The target is a bacterial hydrolase with the alpha/beta fold, and the binder is a 92-residue minibinder.

Target sequence: MIPQDDIKLNSKFFKTLKIQGNIMRVYDEGDKGQPTLLLLHGAPHSSEEFRYNVPALREAGYRIVIPDHLGLGESDRPEDVSLYTGYADYERTLAIIDTLGIDKFYVEGGDRGSIPLWMLAAFHPDRVLAMISENVSHLNGFFSAGLDQKRRS

Starting binder: RARFEESDDGRGVLDIPFNGLSVRVLSLDPDAEVDVETRGNRLRIVAPEIMVIVTLPAFNKQVVFPAREVEIEAEEDSVTIRLDGNELPIPR

The site centres on the target's strand A130 to S133, with Y106 and E108 on a strand nearby. L57 and Y62 lie to one side, F143 and L147 to the other. All structures and binding outcomes here come from computation, and none has been measured. Each mutant is built from and compared with the baseline, the best design so far.

What does M51P+P91E do? The binder's M51, in a strand, rests against the target's F143 and L147, while its P91 lies against L57 and E108.

Result: The pair is predicted to be strongly deleterious, and no reliable binding mode emerges. Proline could disrupt the strand, and glutamate could repel the target's E108, but either swap might be responsible.

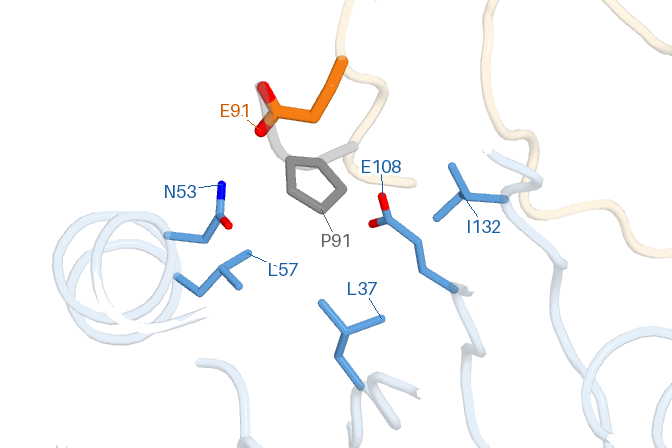
P91E overlaid on the baseline pose near L57, E108 and I132, with the old side chain gray, the new one orange and target residues blue. Here and below, any dashes link polar atoms that lie close in one sampled model; the description keeps to bonds found in a majority of the models.

How does N60D+E87R fare? The binder's N60 grazes the target's S133, E134 and N135, and its E87 makes a backbone hydrogen bond with Y62.

Result: It is expected to hurt badly, leaving the binder's placement uncertain. Aspartate may be unwelcome near the target's acidic E134, though the simultaneous charge reversal at 87 could also matter.

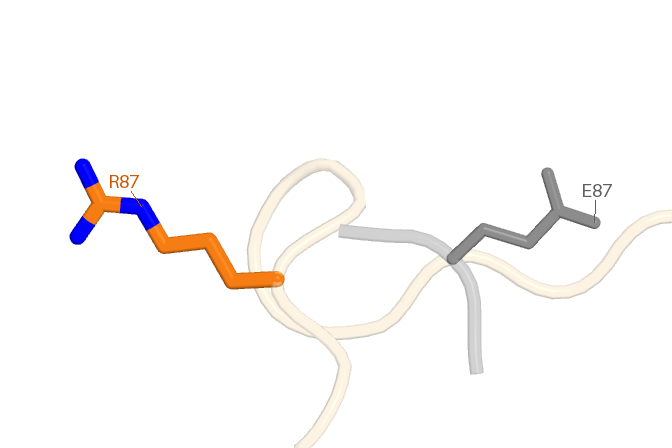
E87R overlaid on the baseline pose, with no target residue near enough to draw.

What about L88W+P89M? The binder's L88 contacts the target's Y106 and A130, and its P89 nestles against L37, Y62 and Y106.

Result: This mutant is predicted to be damaging and has no dependable pose. Both replacements are hydrophobic but larger, so crowding is a plausible cause.

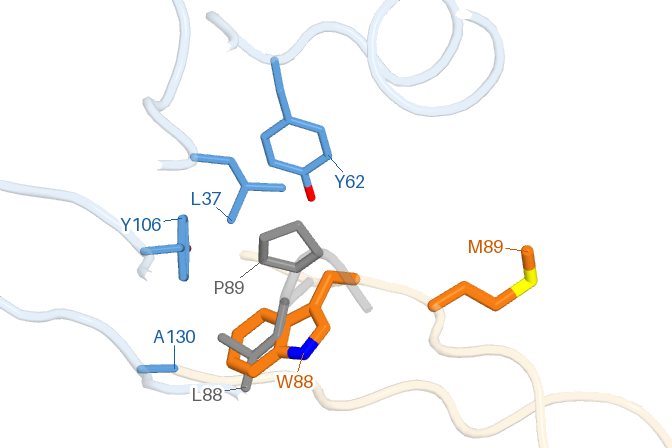
L88W+P89M overlaid on the baseline pose among the target's L37, Y62, Y106 and A130.

What happens with F65Q? The binder's F65 sits on a strand and leans on the target's A130.

Result: The swap is expected to hurt, and the complex is no longer modelled with confidence. A polar amide probably covers alanine's methyl group less well than an aromatic ring does.

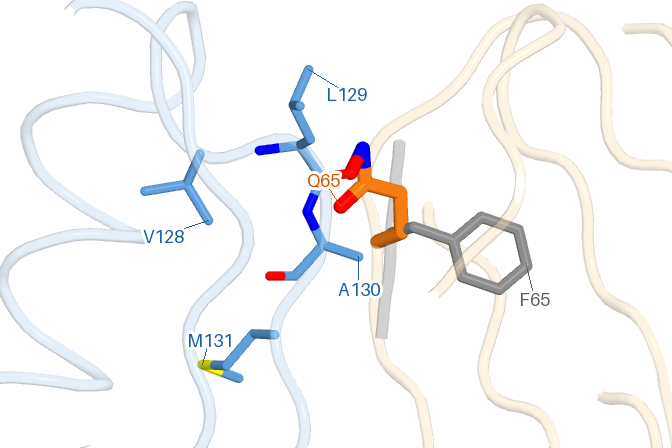
F65Q beside the target's V128, L129, A130 and M131.

What is the effect of E49K? E49, in a binder loop, only brushes the target's K150.

Result: The prediction is deleterious, with no convincing pose. The target's K150 and R151 make this edge positive, so a lysine may be repelled where glutamate was attracted.

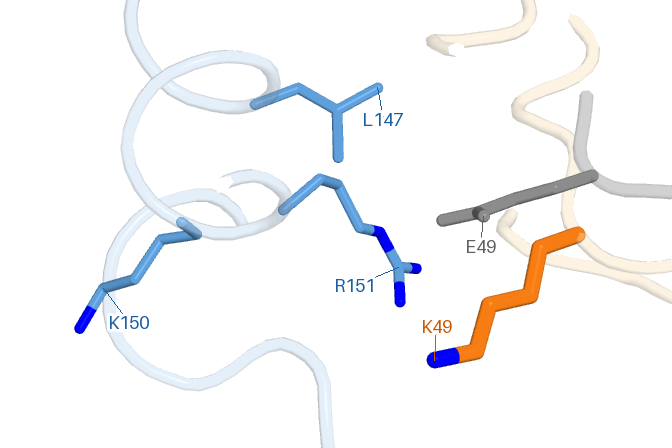
E49K near the target's L147, K150 and R151.

How does L26A+M51F compare? Both binder residues touch the target's F143, and M51 also reaches L147.

Result: Together they are predicted to be damaging, and the binder finds no clear placement. Alanine may leave a gap, or the rigid ring may fit poorly where flexible methionine lay.

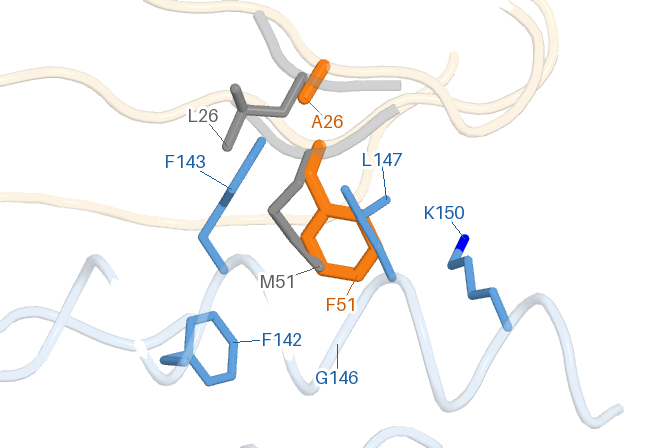
L26A+M51F facing the target's F142, F143 and L147.

What comes of G10E+M51Q? The binder's G10 has no stable contact with the target, while its M51 lies against F143 and L147.

Result: The pair is expected to help and becomes the baseline. Q51 keeps the contact with F143 but loses L147, and E10 stays clear of the target. These contacts do not explain the gain. Glutamate may steady its strand better than glycine, but neither swap is tested alone.

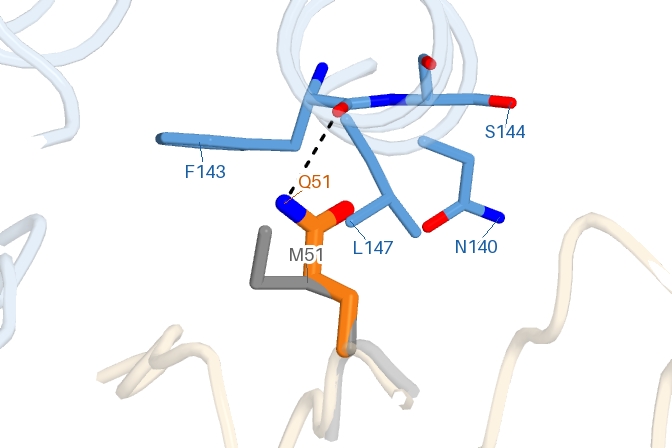
M51Q with the target's N140, F143, S144 and L147.

What does I53K do? The binder's I53, on the same strand as Q51, makes no lasting target contact.

Result: It is predicted to be highly damaging, with no trustworthy pose. No lost contact accounts for this. Isoleucine suits strands and may support the binder's fold, or a charge may sit badly near the target's F143.

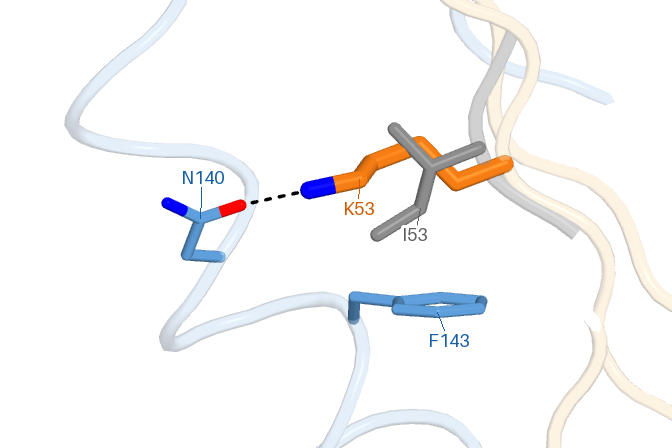
I53K near the target's N140 and F143.

And N86Y? The binder's N86 makes only glancing contact with the target's Y106.

Result: This swap is expected to hurt severely, and the docking becomes uncertain. So light a contact explains little. The ring may be too bulky here, or asparagine may favor a backbone shape the binder needs.

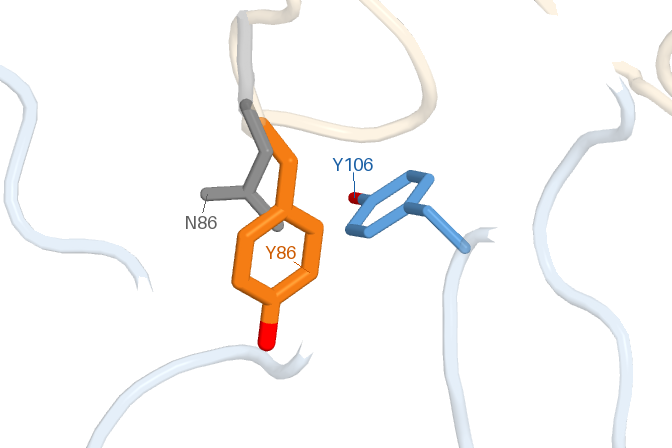
N86Y overlaid on the baseline pose beside the target's Y106.

How does E49M+K61S fare? In this baseline the binder's E49 has no consistent target contact. Its K61 forms a salt bridge with the target's E108 and lies along I132.

Result: The mutant is predicted to be strongly deleterious and lacks a credible pose. Serine has neither the charge to pair with E108 nor the length to cover I132, a likely cost, although E49M may contribute.

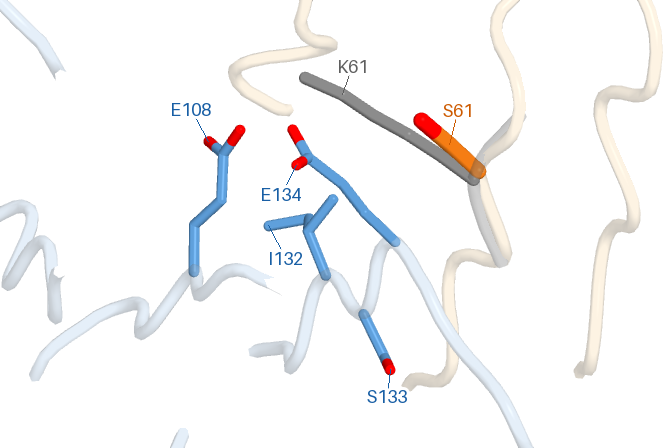
K61S with the target's E108, I132, S133 and E134.

What about K61N+L88A? The binder's K61 pairs with the target's E108 and touches I132, while its L88 rests on Y106 and A130.

Result: A large loss is expected, and no binding mode stands out. Asparagine cannot form the salt bridge and alanine offers much less hydrophobic surface, so both swaps are suspects.

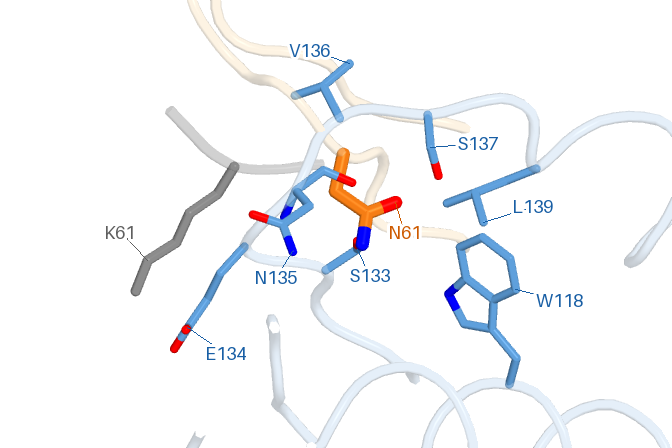
K61N overlaid on the baseline pose near the target's S133, E134, N135 and V136.

What happens with R11L+P89V? The binder's R11 formed a salt bridge with the target's D148 at the start, but has no steady partner in this baseline. Its P89 contacts L37, Y62 and Y106.

Result: The pair is predicted to be highly advantageous and is carried forward as the baseline. L11 just grazes the target's L147, while V89 packs against A60 and makes a backbone hydrogen bond with Y62.

The binder also shifts. Its Q51 reaches L147, and its L88 trades A130 for Y62 and I132. Its E87 gives up the bond to Y62, and P91 loses a contact with the target's N53. Valine has the backbone NH that proline lacks and suits a strand, which may allow a better seating, though the credit belongs to the pair.

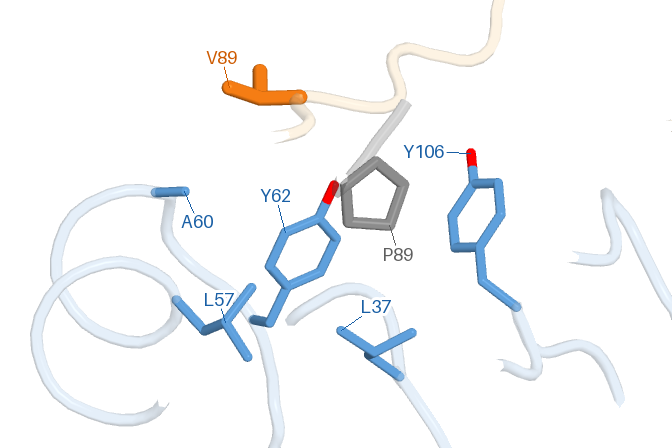
P89V among the target's L37, L57, A60, Y62 and Y106.

What is the effect of Q62R+V64L? The binder's Q62 and V64 hydrogen-bond, backbone to backbone, with the target's S133 and M131. Q62 also touches V136 and L139 and bonds to the backbone of S137, while V64 packs against M131 and F143.

Result: The change is predicted to be very damaging, with no well-defined pose. Backbone pairing needs the two strands close together, and larger side chains may push them apart.

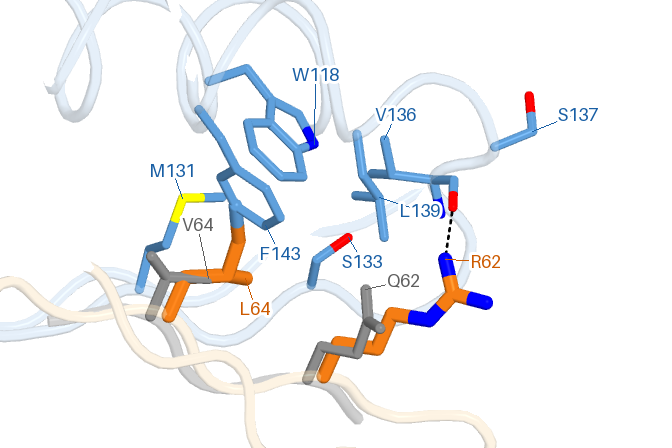
Q62R+V64L beside the target's M131, S133, V136, L139 and F143.

How does K61D+L88N compare? The binder's K61 still pairs with the target's E108 and contacts I132, and its L88 now sits against Y62, Y106 and I132.

Result: It is expected to hurt greatly, and the binder cannot be placed reliably. Aspartate would face a like charge at E108, and asparagine would put a polar group on a hydrophobic patch. Either could explain the loss.

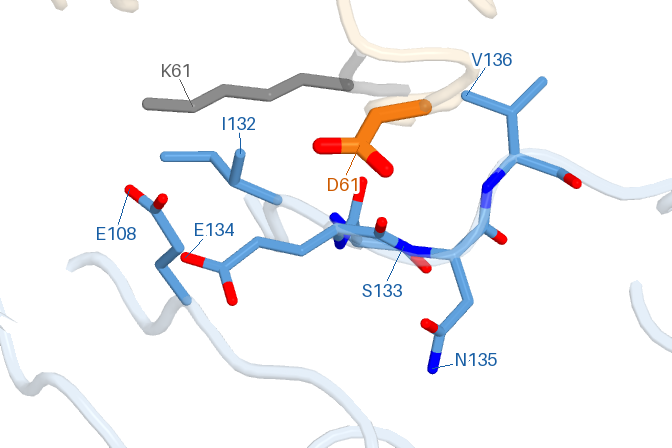
K61D overlaid on the baseline pose near the target's E108, I132 and E134.

What comes of L11M+V52L? The binder's L11 lightly touches the target's L147, and its V52 has no regular target contact.

Result: These conservative swaps are predicted to be strongly deleterious, leaving the pose unresolved. The contacts offer no clear reason, though leucine at 52 might disturb the binder's own packing.

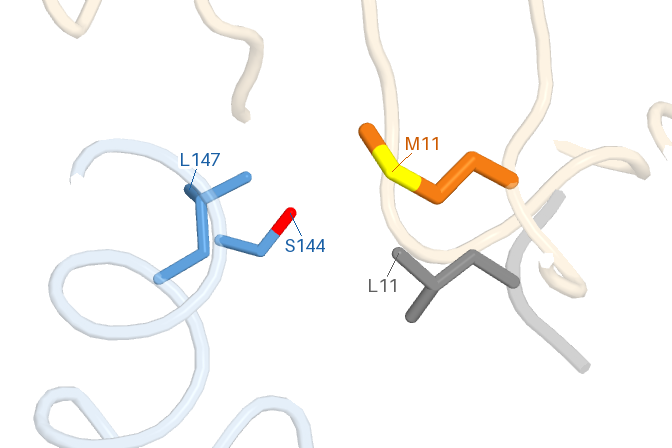
L11M near the target's S144 and L147.

What does L26F+E87Q do? Here the binder's L26 only skims the target's F143 and L147, and its E87 makes a backbone hydrogen bond with Y106.

Result: The pair is predicted to be deleterious. Yet F26 packs against both F143 and L147, and Q87 keeps the bond to Y106, so the contacts do not explain the loss. Fuller packing need not mean a better design.

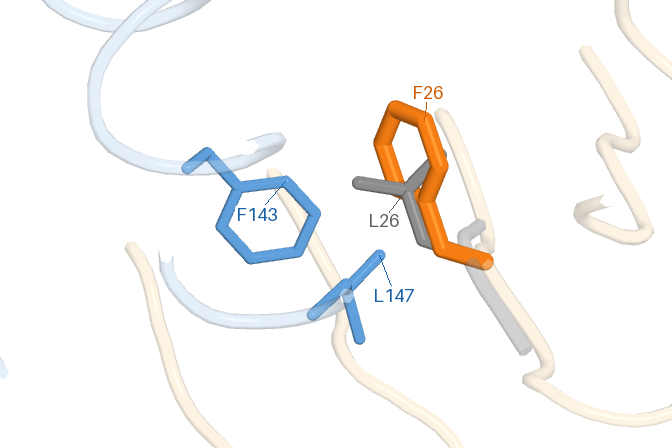
L26F against the target's F143 and L147.

How does L83F fare? The binder's L83, on a strand, only just reaches the target's L129.

Result: This single swap is predicted to be beneficial and becomes the baseline. F83 packs against both L129 and Y106, suggesting that the larger ring fills hydrophobic space that leucine left open.

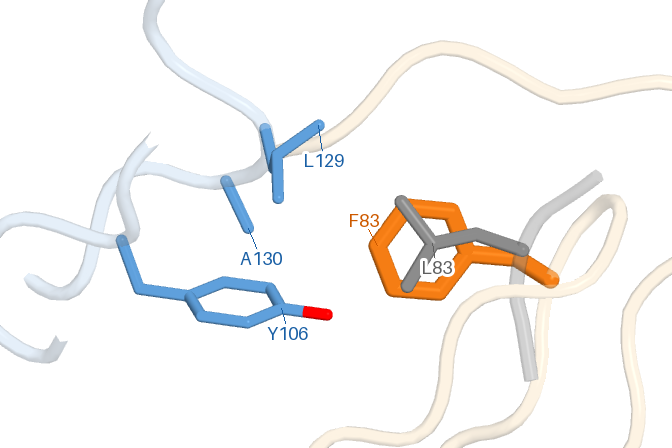
L83F with the target's Y106, L129 and A130.

The best design overall carries G10E+R11L+M51Q+L83F+P89V. It is predicted to be far better than the start, and its interface is modelled with confidence.

Final binder: RARFEESDDELGVLDIPFNGLSVRVLSLDPDAEVDVETRGNRLRIVAPEIQVIVTLPAFNKQVVFPAREVEIEAEEDSVTIRFDGNELVIPR

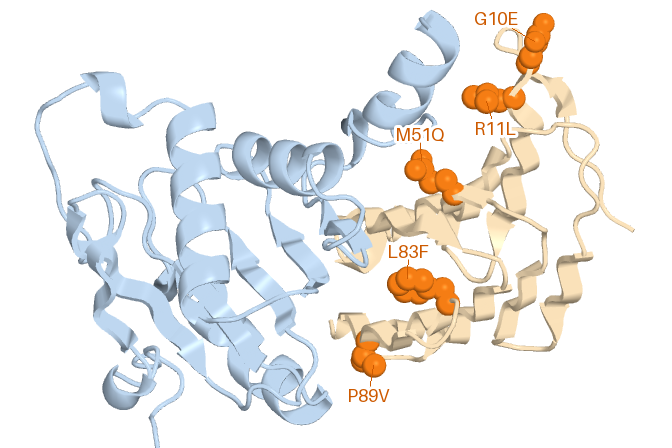
The final complex, with the target pale blue, the binder pale orange and side chains that differ from the start as orange spheres.

What does this target want? The predictions favor a binder strand that pairs with the target's M131 and S133 through V64 and Q62, with V63 and F65 covering I132 and A130. They favor a long, positive side chain at binder position 61 to meet E108. Every mutant that replaces this lysine fares much worse, although each carries a second swap.

On one flank, the predictions favor hydrophobic side chains of fitting size: the binder's F83 on Y106 and L129, L88 on Y62, Y106 and I132, V89 on A60 with a backbone bond to Y62, and P91 on A56 and L57. On the other, the final model has the binder's L11, L26 and Q51 on F142, I53 on L139, and L28 on L147 and K150. Its Q51 and R24 add hydrogen bonds to the target's backbone at F143 and N140.

Single swaps argue against lysine at binder positions 49 and 53, glutamine at 65 and tyrosine at 86. Paired swaps suggest, less firmly, avoiding extra bulk at 62 and 64, acids near the target's E108, and tiny, polar or oversized residues at 88. Added bulk is favored where it appears to fill a gap, as at 83.